The target is a DUF4440 domain-containing protein, with this sequence: MKDAWDRGDATAYAECFSPDAVYVIFVGTTYIGRRDITECHEALFAKFAKGTTMFLTVLDMRFHGPDTATVLTSGDAAKRAPRPGRGKVQTYTFHRGTDGWTCVSFQNTKRNVLMERTSFLFDRRFRPILQRAI

The starting binder is a 120-residue nanobody (VHH): DVQLVESGGGLVQAGGSLRLSCAASGFTFSDLLMYWGRQAPGKGREWVSGIDPSGSNPAYASSVKGRFTISRDNAKNTLYLQMNNLKPEDTALYYCARFVFDGYAGKTYWGQGTQVTVSS

Predicted starting complex, target first:
Amino acid sequence: MKDAWDRGDATAYAECFSPDAVYVIFVGTTYIGRRDITECHEALFAKFAKGTTMFLTVLDMRFHGPDTATVLTSGDAAKRAPRPGRGKVQTYTFHRGTDGWTCVSFQNTKRNVLMERTSFLFDRRFRPILQRAI
Amino acid sequence: DVQLVESGGGLVQAGGSLRLSCAASGFTFSDLLMYWGRQAPGKGREWVSGIDPSGSNPAYASSVKGRFTISRDNAKNTLYLQMNNLKPEDTALYYCARFVFDGYAGKTYWGQGTQVTVSS
């Protein structure tokens, strides 16, 4: 995923996903399946993501039974490392099949730090429990 | 050199207990999902139990839930499987595994295995 991104290989990137994977980008566009994922990343690499690398930090990973794992990351594709706590947050759902693990669902969300901080001021229950002790 | 070295297998009577250990080296153990798999004679490899990097979120196959307990000690780079109320169908070669997310893919890397044999 990161290595294929860094070299701009849309086909190799899409091969990390299942044939019918759901892929949601940060603006809300939904792609279904490897063809959609490949074609949109061919366009992206040709024009907007050229020269970027993927800067990701794993925030959480879990099993949900024998065949499912989830990964939460923060980070972005950029020409230089993004500032901590800025950028995007990603969820990945991996499924274990006969040929190993593939990503069956991906969602990318762009953080709005101002809106988040403002919401915490309006009601303390908007603050995530794990952030309340810090 | 990445190594996963399982130990603690052996012969035990039905209803007995064993504790398996997996000593890990050559990678950052505390960053990874870890799990146990097993392979009985003539069968494919079965996922048994897994645990998140923090050790707080274990998961179990239905066939072992309530009898097996997975845990990890990140200070000792060691994964454990406590197996209670063992049954003859638990007889298998037990493997430690690491799940690697590299931003590219999720992949499994296995240890050599330790034999567990449960007599009736």
């Amino acid at each position: 995923m990161k290595d294929a991104w860094d070299r701009g290989d849309a086909t190799a990137y899409a091969e990390c996903f299942s044939p019918d994977a759901v892929y949601v980008i940060f603006v809300g566009t939904t792609y279904i399946g490897r063809r959609d994922i490949t074609e949109c990343h061919e366009a992206l690499f040709a024009k907007f993501a050229k020269g970027t690398t993927m800067f990701l930090t794993v925030l959480d990973m879990r099993f949900h039974g024998p065949d499912t794992a989830t990964v939460l990351t923060s980070g972005d594709a950029a020409k230089r490392a993004p500032r901590p706590g800025r950028g995007k947050v990603q969820t990945y759902t991996f499924h274990r099949g006969t040929d190993g693990w593939t990503c069956v669902s991906f969602q990318n969300t762009k953080r709005n730090v101002l809106m988040e901080r403002t919401s915490f001021l309006f009601d303390r229950r908007f603050r995530p429990i794990l952030q309340r002790a810090i | 050199d990445v190594q996963l070295v399982e130990s603690g297998g052996g012969l035990v009577q039905a209803g007995g207990s064993l504790r398996l250990s997996c000593a890990a080296s050559g990678f950052t153990f505390s960053d990874l999902l870890m799990y146990w798999g097993r392979q009985a004679p003539g069968k494919g490899r079965e996922w048994v139990s897994g645990i998140d990097p923090s050790g707080s979120n274990p998961a179990y196959a239905s066939s072992v839930k309530g009898r097996f307990t997975i845990s990890r000690d990140n200070a000792k780079n060691t994964l454990y499987l406590q197996m209670n109320n063992l049954k003859p169908e638990d007889t298998a070669l037990y493997y430690c595994a690491r799940f690697v997310f590299d931003g590219y893919a999720g992949k499994t890397y296995w240890g050599q295995g330790t034999q567990v044999t449960v007599s009736s």

The site is a largely hydrophobic stretch of the target's strands, including M61, F63, F94 and W101, together with helical C16 and N-terminal M1. The binder meets it with all three complementarity-determining regions (CDRs) and framework residue W47. Numbering is sequential along each chain and follows no antibody scheme. All structures and binding effects here are computed, not measured.

## Candidate 1: G103P and Y104R

In CDR3, G103P stiffens a glycine that grazes target M54 and L56, and Y104R replaces a ring resting against target M1, A4 and C16. Compared with the running best, still the starting design, the pair produces much looser predicted binding.

No reliable bound structure emerges. Proline may distort the loop, or arginine may be repelled by nearby target K2 and R7.

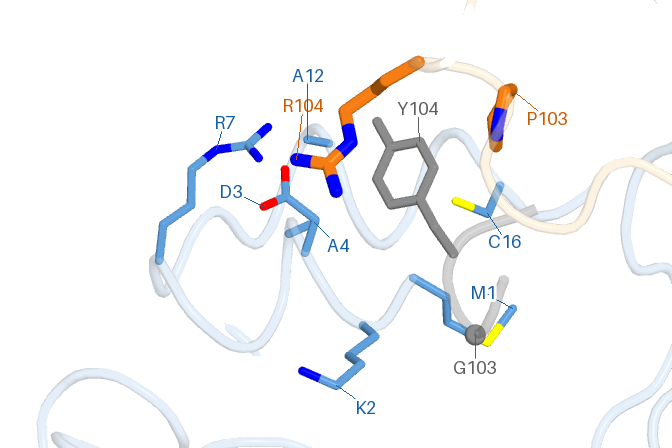
G103P and Y104R are laid onto the earlier pose near target M1, A4 and C16, with old side chains gray, new ones orange and target residues blue. Each close-up shows one of several predicted models, with close polar atoms joined by dashes; some don't hold up in repeat predictions, and the text doesn't count them.

## Candidate 2: P53G and Y104K

P53G removes a CDR2 ring that touches target M61, while Y104K puts lysine where tyrosine meets target M1, A4 and C16. All told, the variant is expected to bind far more weakly.

Its placement is uncertain. A second setback with a cation at 104 suggests that positive charge is unwelcome there, although glycine could also loosen CDR2.

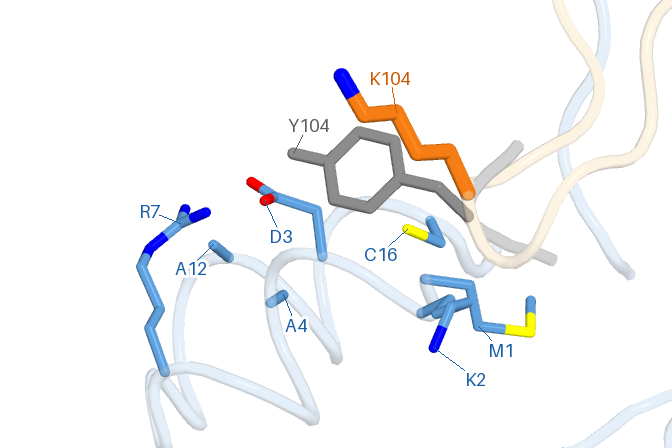
Y104K is shown near target M1, K2, A4, R7 and C16.

## Candidate 3: D52L and G106F

D52L makes a CDR2 residue at the fringe of target M61 hydrophobic. G106F adds a ring where CDR3 only skims target F94 and W101. Against the running best, the pair is predicted to reduce affinity sharply.

The new contacts cannot be assigned. Phenylalanine may be too large for the gap, or leucine may suit position 52 poorly.

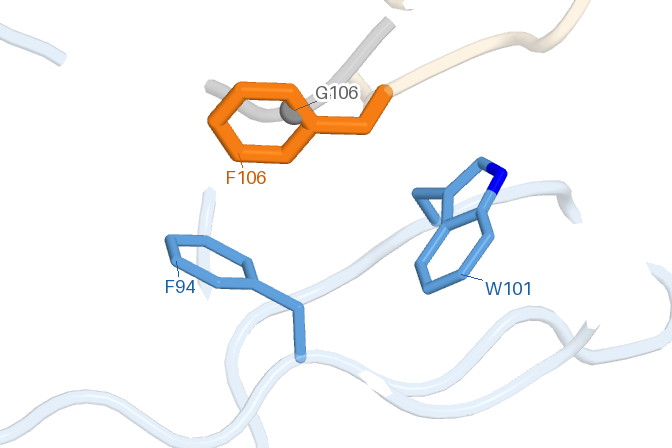
G106F is shown beside target F94 and W101.

## Candidate 4: M34W

M34W enlarges a CDR1 residue that has only marginal contact with target F63. Modelled engagement of the target wanes, and the starting design remains the running best.

There is no dependable pose to explain this. This position usually points into a nanobody's core, so tryptophan might displace its neighbours, binder L33 and Y35.

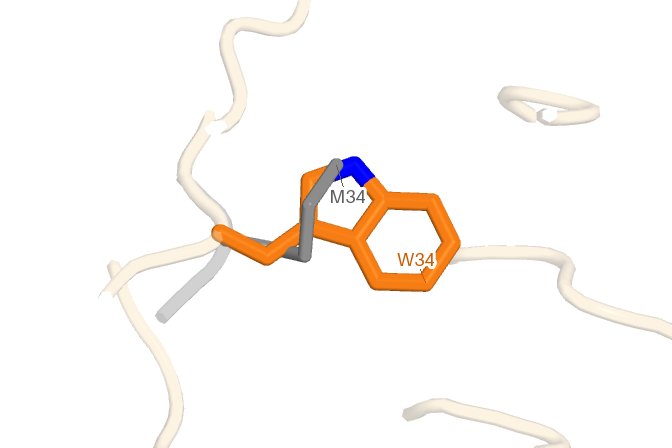
M34W is laid onto the earlier pose, with no target residue close enough to draw.

## Candidate 5: G106A and T108D

In CDR3, G106A adds a methyl group where glycine skims target F94 and W101. T108D puts an acid in place of a threonine that hydrogen-bonds to W101. The prediction classes this variant as strongly affinity-enhancing, and it becomes the running best.

A106 now nestles against both target rings. D108 keeps the hydrogen bond, lies against W101 and forms a salt bridge with target R96. Elsewhere, binder F99 gains target F63 and A69, while binder D52 comes near the like-charged target D60. Filling a small gap and pairing charges are both plausible benefits, but neither edit is tested alone.

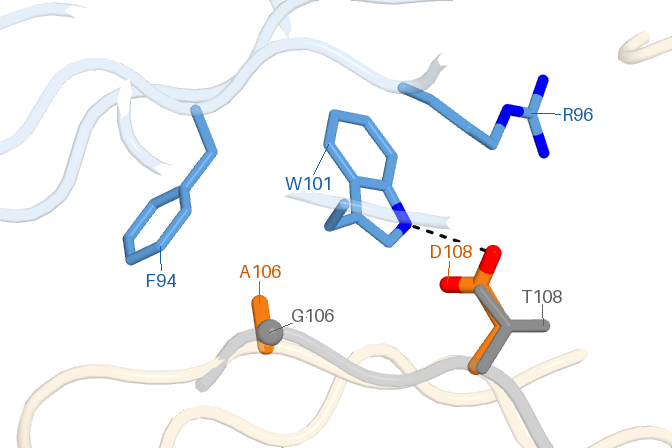
G106A and T108D are shown with target F94, R96 and W101.

## Candidate 6: L33T and Y35K

In CDR1, L33T shortens a leucine spanning target M61, R62 and F63, and Y35K replaces a ring lying against F63. With these edits, the binder is expected to bind much less readily.

No trustworthy complex results. Both edits bring more polar groups to a greasy surface, which probably costs packing.

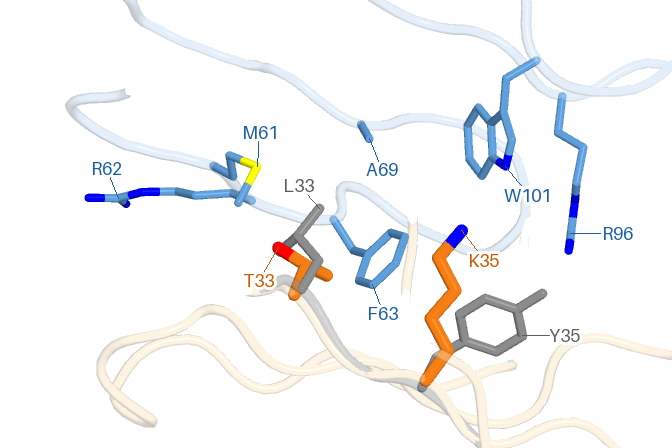
L33T and Y35K are laid onto the earlier pose near target M61, R62 and F63.

## Candidate 7: F101L and D102G

F101L shrinks the CDR3 side chain seated among target V58, V71, T73, Y92 and F94. D102G removes an acid that brushes target M1 and K2. Compared with the running best, the pair produces far looser computed binding.

The bound arrangement is unresolved. Leucine may underfill the hollow that the flat ring occupies, and glycine may make the loop costlier to order.

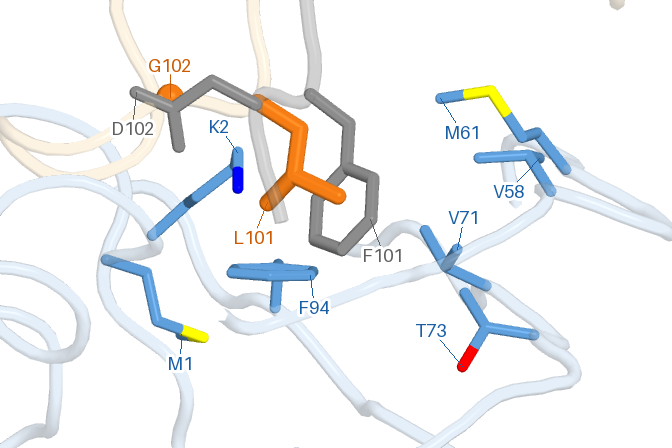
F101L and D102G are shown with target M1, K2, V58, V71, T73 and F94.

## Candidate 8: L33V and A105V

L33V shortens the leucine over target M61, R62 and F63, while A105V enlarges a CDR3 alanine that now touches target M1. All told, this variant is predicted to bind much more weakly.

It cannot be placed with confidence. Valine branches close to the backbone, so it may lack reach at 33 or crowd the loop at 105.

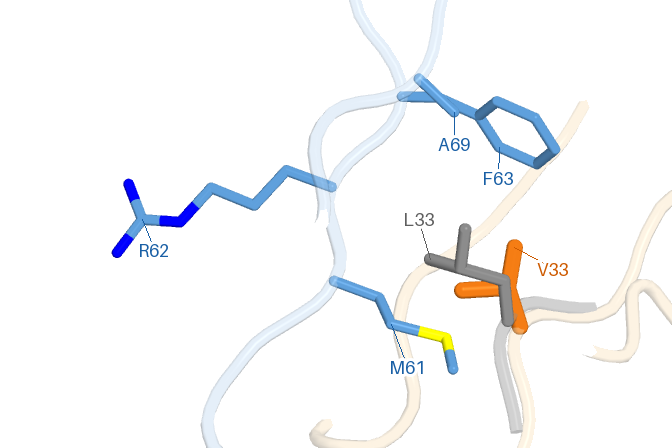
L33V is shown with target M61, R62, F63 and A69.

## Candidate 9: L32S

L32S puts a small polar residue in place of a CDR1 leucine that hardly reaches target M61. The edit is predicted to enhance affinity, and it joins G106A and T108D in the running best.

S32 is just as peripheral, so its own contacts do not explain the gain. Binder F99 adds target V71, binder Y104 gains hydrogen bonds to the backbone of target M1 and A4, and binder P53 leaves M61. The effect is probably indirect, through how the loops settle.

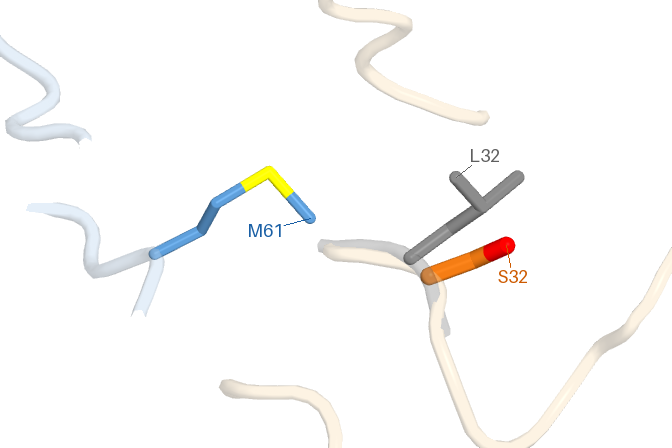
L32S is shown near target M61.

## Candidate 10: D52S

D52S removes the CDR2 negative charge that lies close to target D60. Predicted engagement persists essentially unchanged, and the edit is not carried forward.

S52 only brushes target M61 and R62. Binder P53 regains M61, but binder Y104 loses its hydrogen bond to target M1. The repulsion may be mild, or its relief may be offset by these shifts.

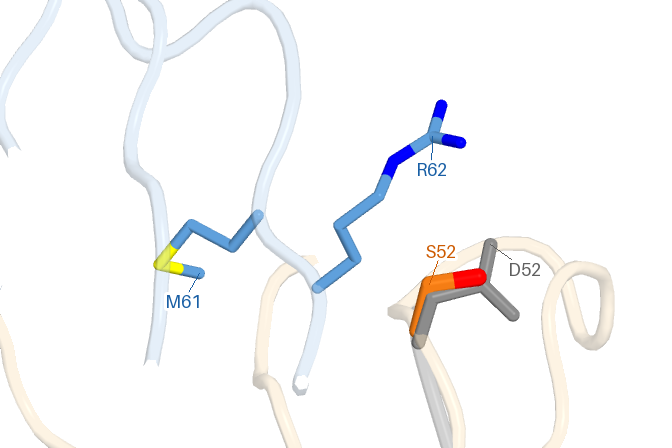
D52S is shown near target M61 and R62.

## Candidate 11: Y104E

Y104E replaces a tyrosine that now hydrogen-bonds to the backbone of target M1, K2 and A4 and lies against those residues, Y13 and C16. The computed classification is affinity-neutral, so the running best keeps tyrosine.

E104 hydrogen-bonds to the backbone of target M1 and D3 and rests against K2 and D3. Binder G103 gains a backbone hydrogen bond with K2. Meanwhile, binder F101 trades target V58 and T73 for M1, and binder F99 loses target F63. New bonds at the N-terminus may balance poorer packing on the strands.

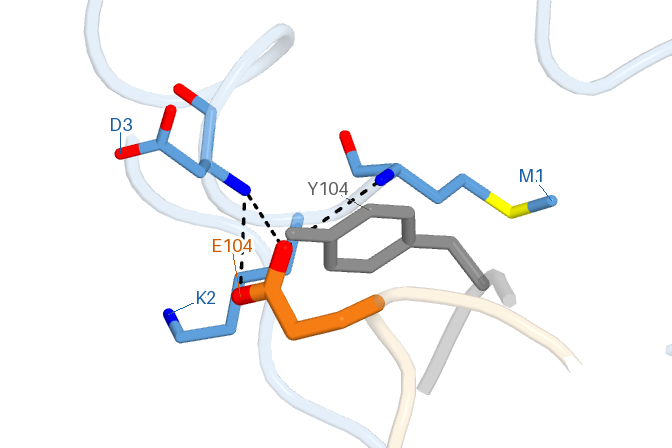
Y104E is shown with target M1, K2 and D3, the old binder laid onto the new pose.

## Candidate 12: Y104P

Y104P exchanges the same tyrosine, with its N-terminal hydrogen bonds and contacts with target Y13 and C16, for a compact ring. The binder is now expected to bind more readily, and the edit enters the running best.

P104 sits against target M1, Y13, C16 and F17. Binder F101 gains target L56 and binder A105 gains M1, although tyrosine's hydrogen bonds disappear, as does one from binder G103 to target Y92. Snug nonpolar packing and a stiffer loop plausibly outweigh those losses.

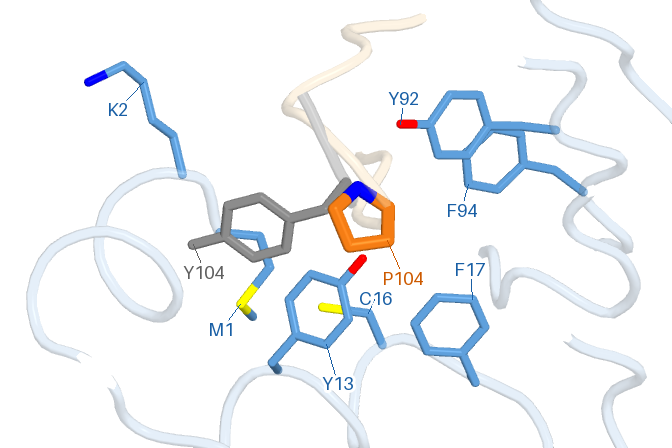
Y104P is shown with target M1, Y13, C16 and F17.

## Candidate 13: Y35W and D102Q

Y35W enlarges the CDR1 ring on target F63, and D102Q neutralizes a CDR3 residue that hydrogen-bonds to the backbone of target M1. Compared with the running best, they produce roughly equivalent predicted binding, and neither is kept.

W35 still meets F63, while Q102 leans on M1 without the hydrogen bond. Both positions seem to tolerate related side chains, though opposing effects could cancel.

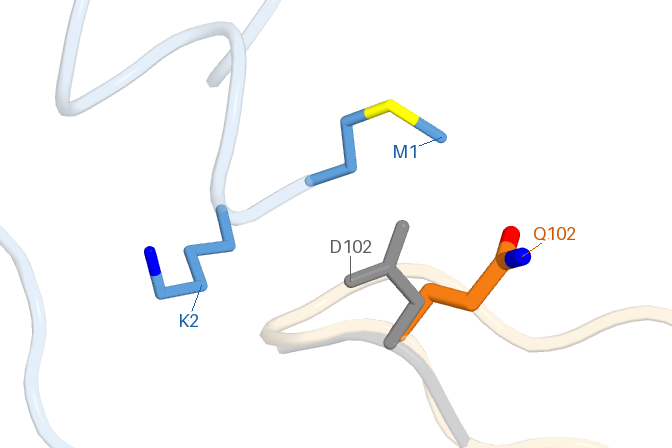
D102Q is shown beside target M1 and K2.

## Candidate 14: L33W and P104L

L33W adds bulk over target M61, R62 and F63. P104L replaces the proline against target M1, Y13, C16 and F17. All told, the variant binds far more weakly in the prediction.

W33 retains only M61, and L104 only M1 and Y13. Packing also disappears between binder N57 and target R62, binder F99 and target F94, and binder F101 and target L56. Either larger side chain may keep the binder from seating fully.

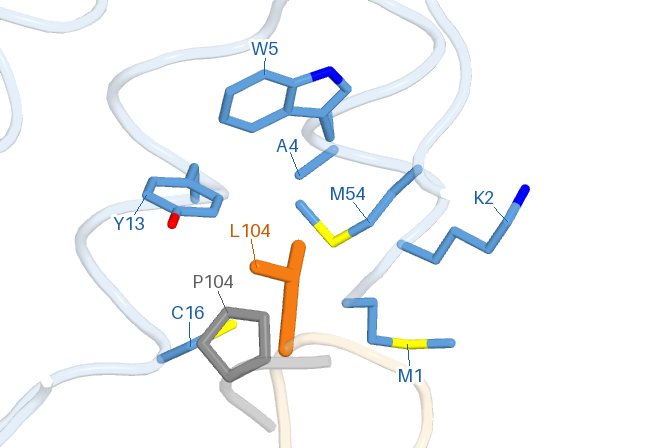
P104L is shown with target M1, Y13 and C16.

## Candidate 15: L33I and G103L

L33I moves the branch point of the side chain spanning target M61, R62 and F63. G103L adds bulk where CDR3 passes lightly by target L56, Y92 and F94. So edited, the binder is expected to bind much less readily, and the running best stands.

No credible pose is available. Position 103 may need glycine's size or backbone freedom, or isoleucine may fit poorly at 33.

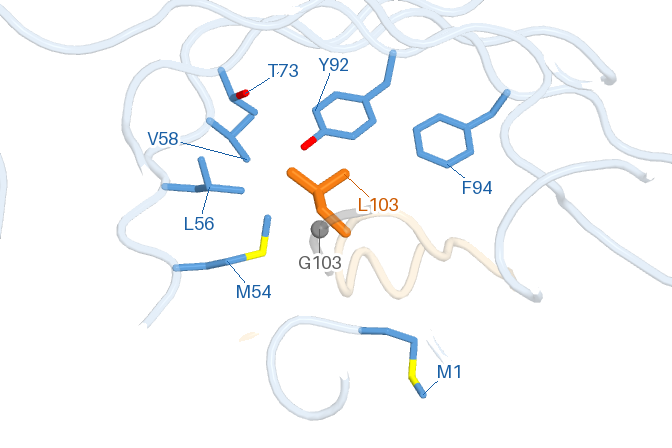
G103L is shown near target L56, Y92 and F94.

## What the target wants

The overall best is candidate 12, which carries L32S, Y104P, G106A and T108D and is predicted to bind far better than the start, with a confidently modelled interface.

Its sequence is: DVQLVESGGGLVQAGGSLRLSCAASGFTFSDSLMYWGRQAPGKGREWVSGIDPSGSNPAYASSVKGRFTISRDNAKNTLYLQMNNLKPEDTALYYCARFVFDGPAAKDYWGQGTQVTVSS

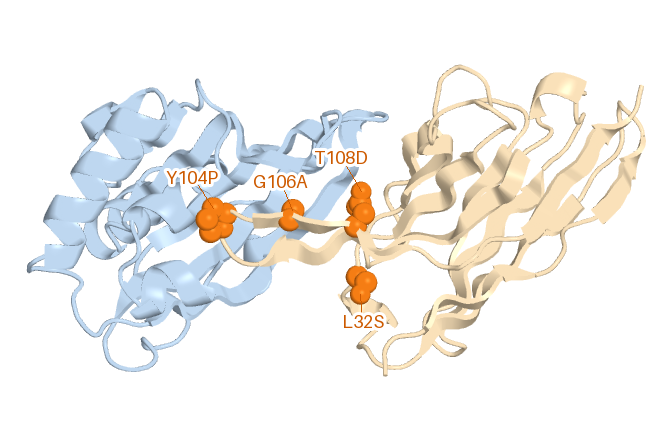
The whole final complex is shown with the target pale blue, the binder pale orange and side chains that differ from the start as orange spheres.

The predictions favor closely fitted hydrophobic side chains across the target's strands. Binder F99 and F101 spread their rings over the patch around target V71 and F94. Leucine at binder 33, an aromatic at 35 and framework W47 gather around target F63, while binder N57 hydrogen-bonds to target R62.

Around this core, they favor proline at binder 104 against target Y13, C16 and F17, and serine over leucine at peripheral position 32. They also favor alanine at 106 together with aspartate at 108, both against target W101. The salt bridge to target R96 is absent from the final model, but the hydrogen bond to W101 remains.

The predictions argue against tryptophan at binder 34. They also caution against replacing L33, shrinking F101, giving up glycine at 103, and placing a positive charge at 104 or a large ring at 106, though each of these warnings rests on paired edits.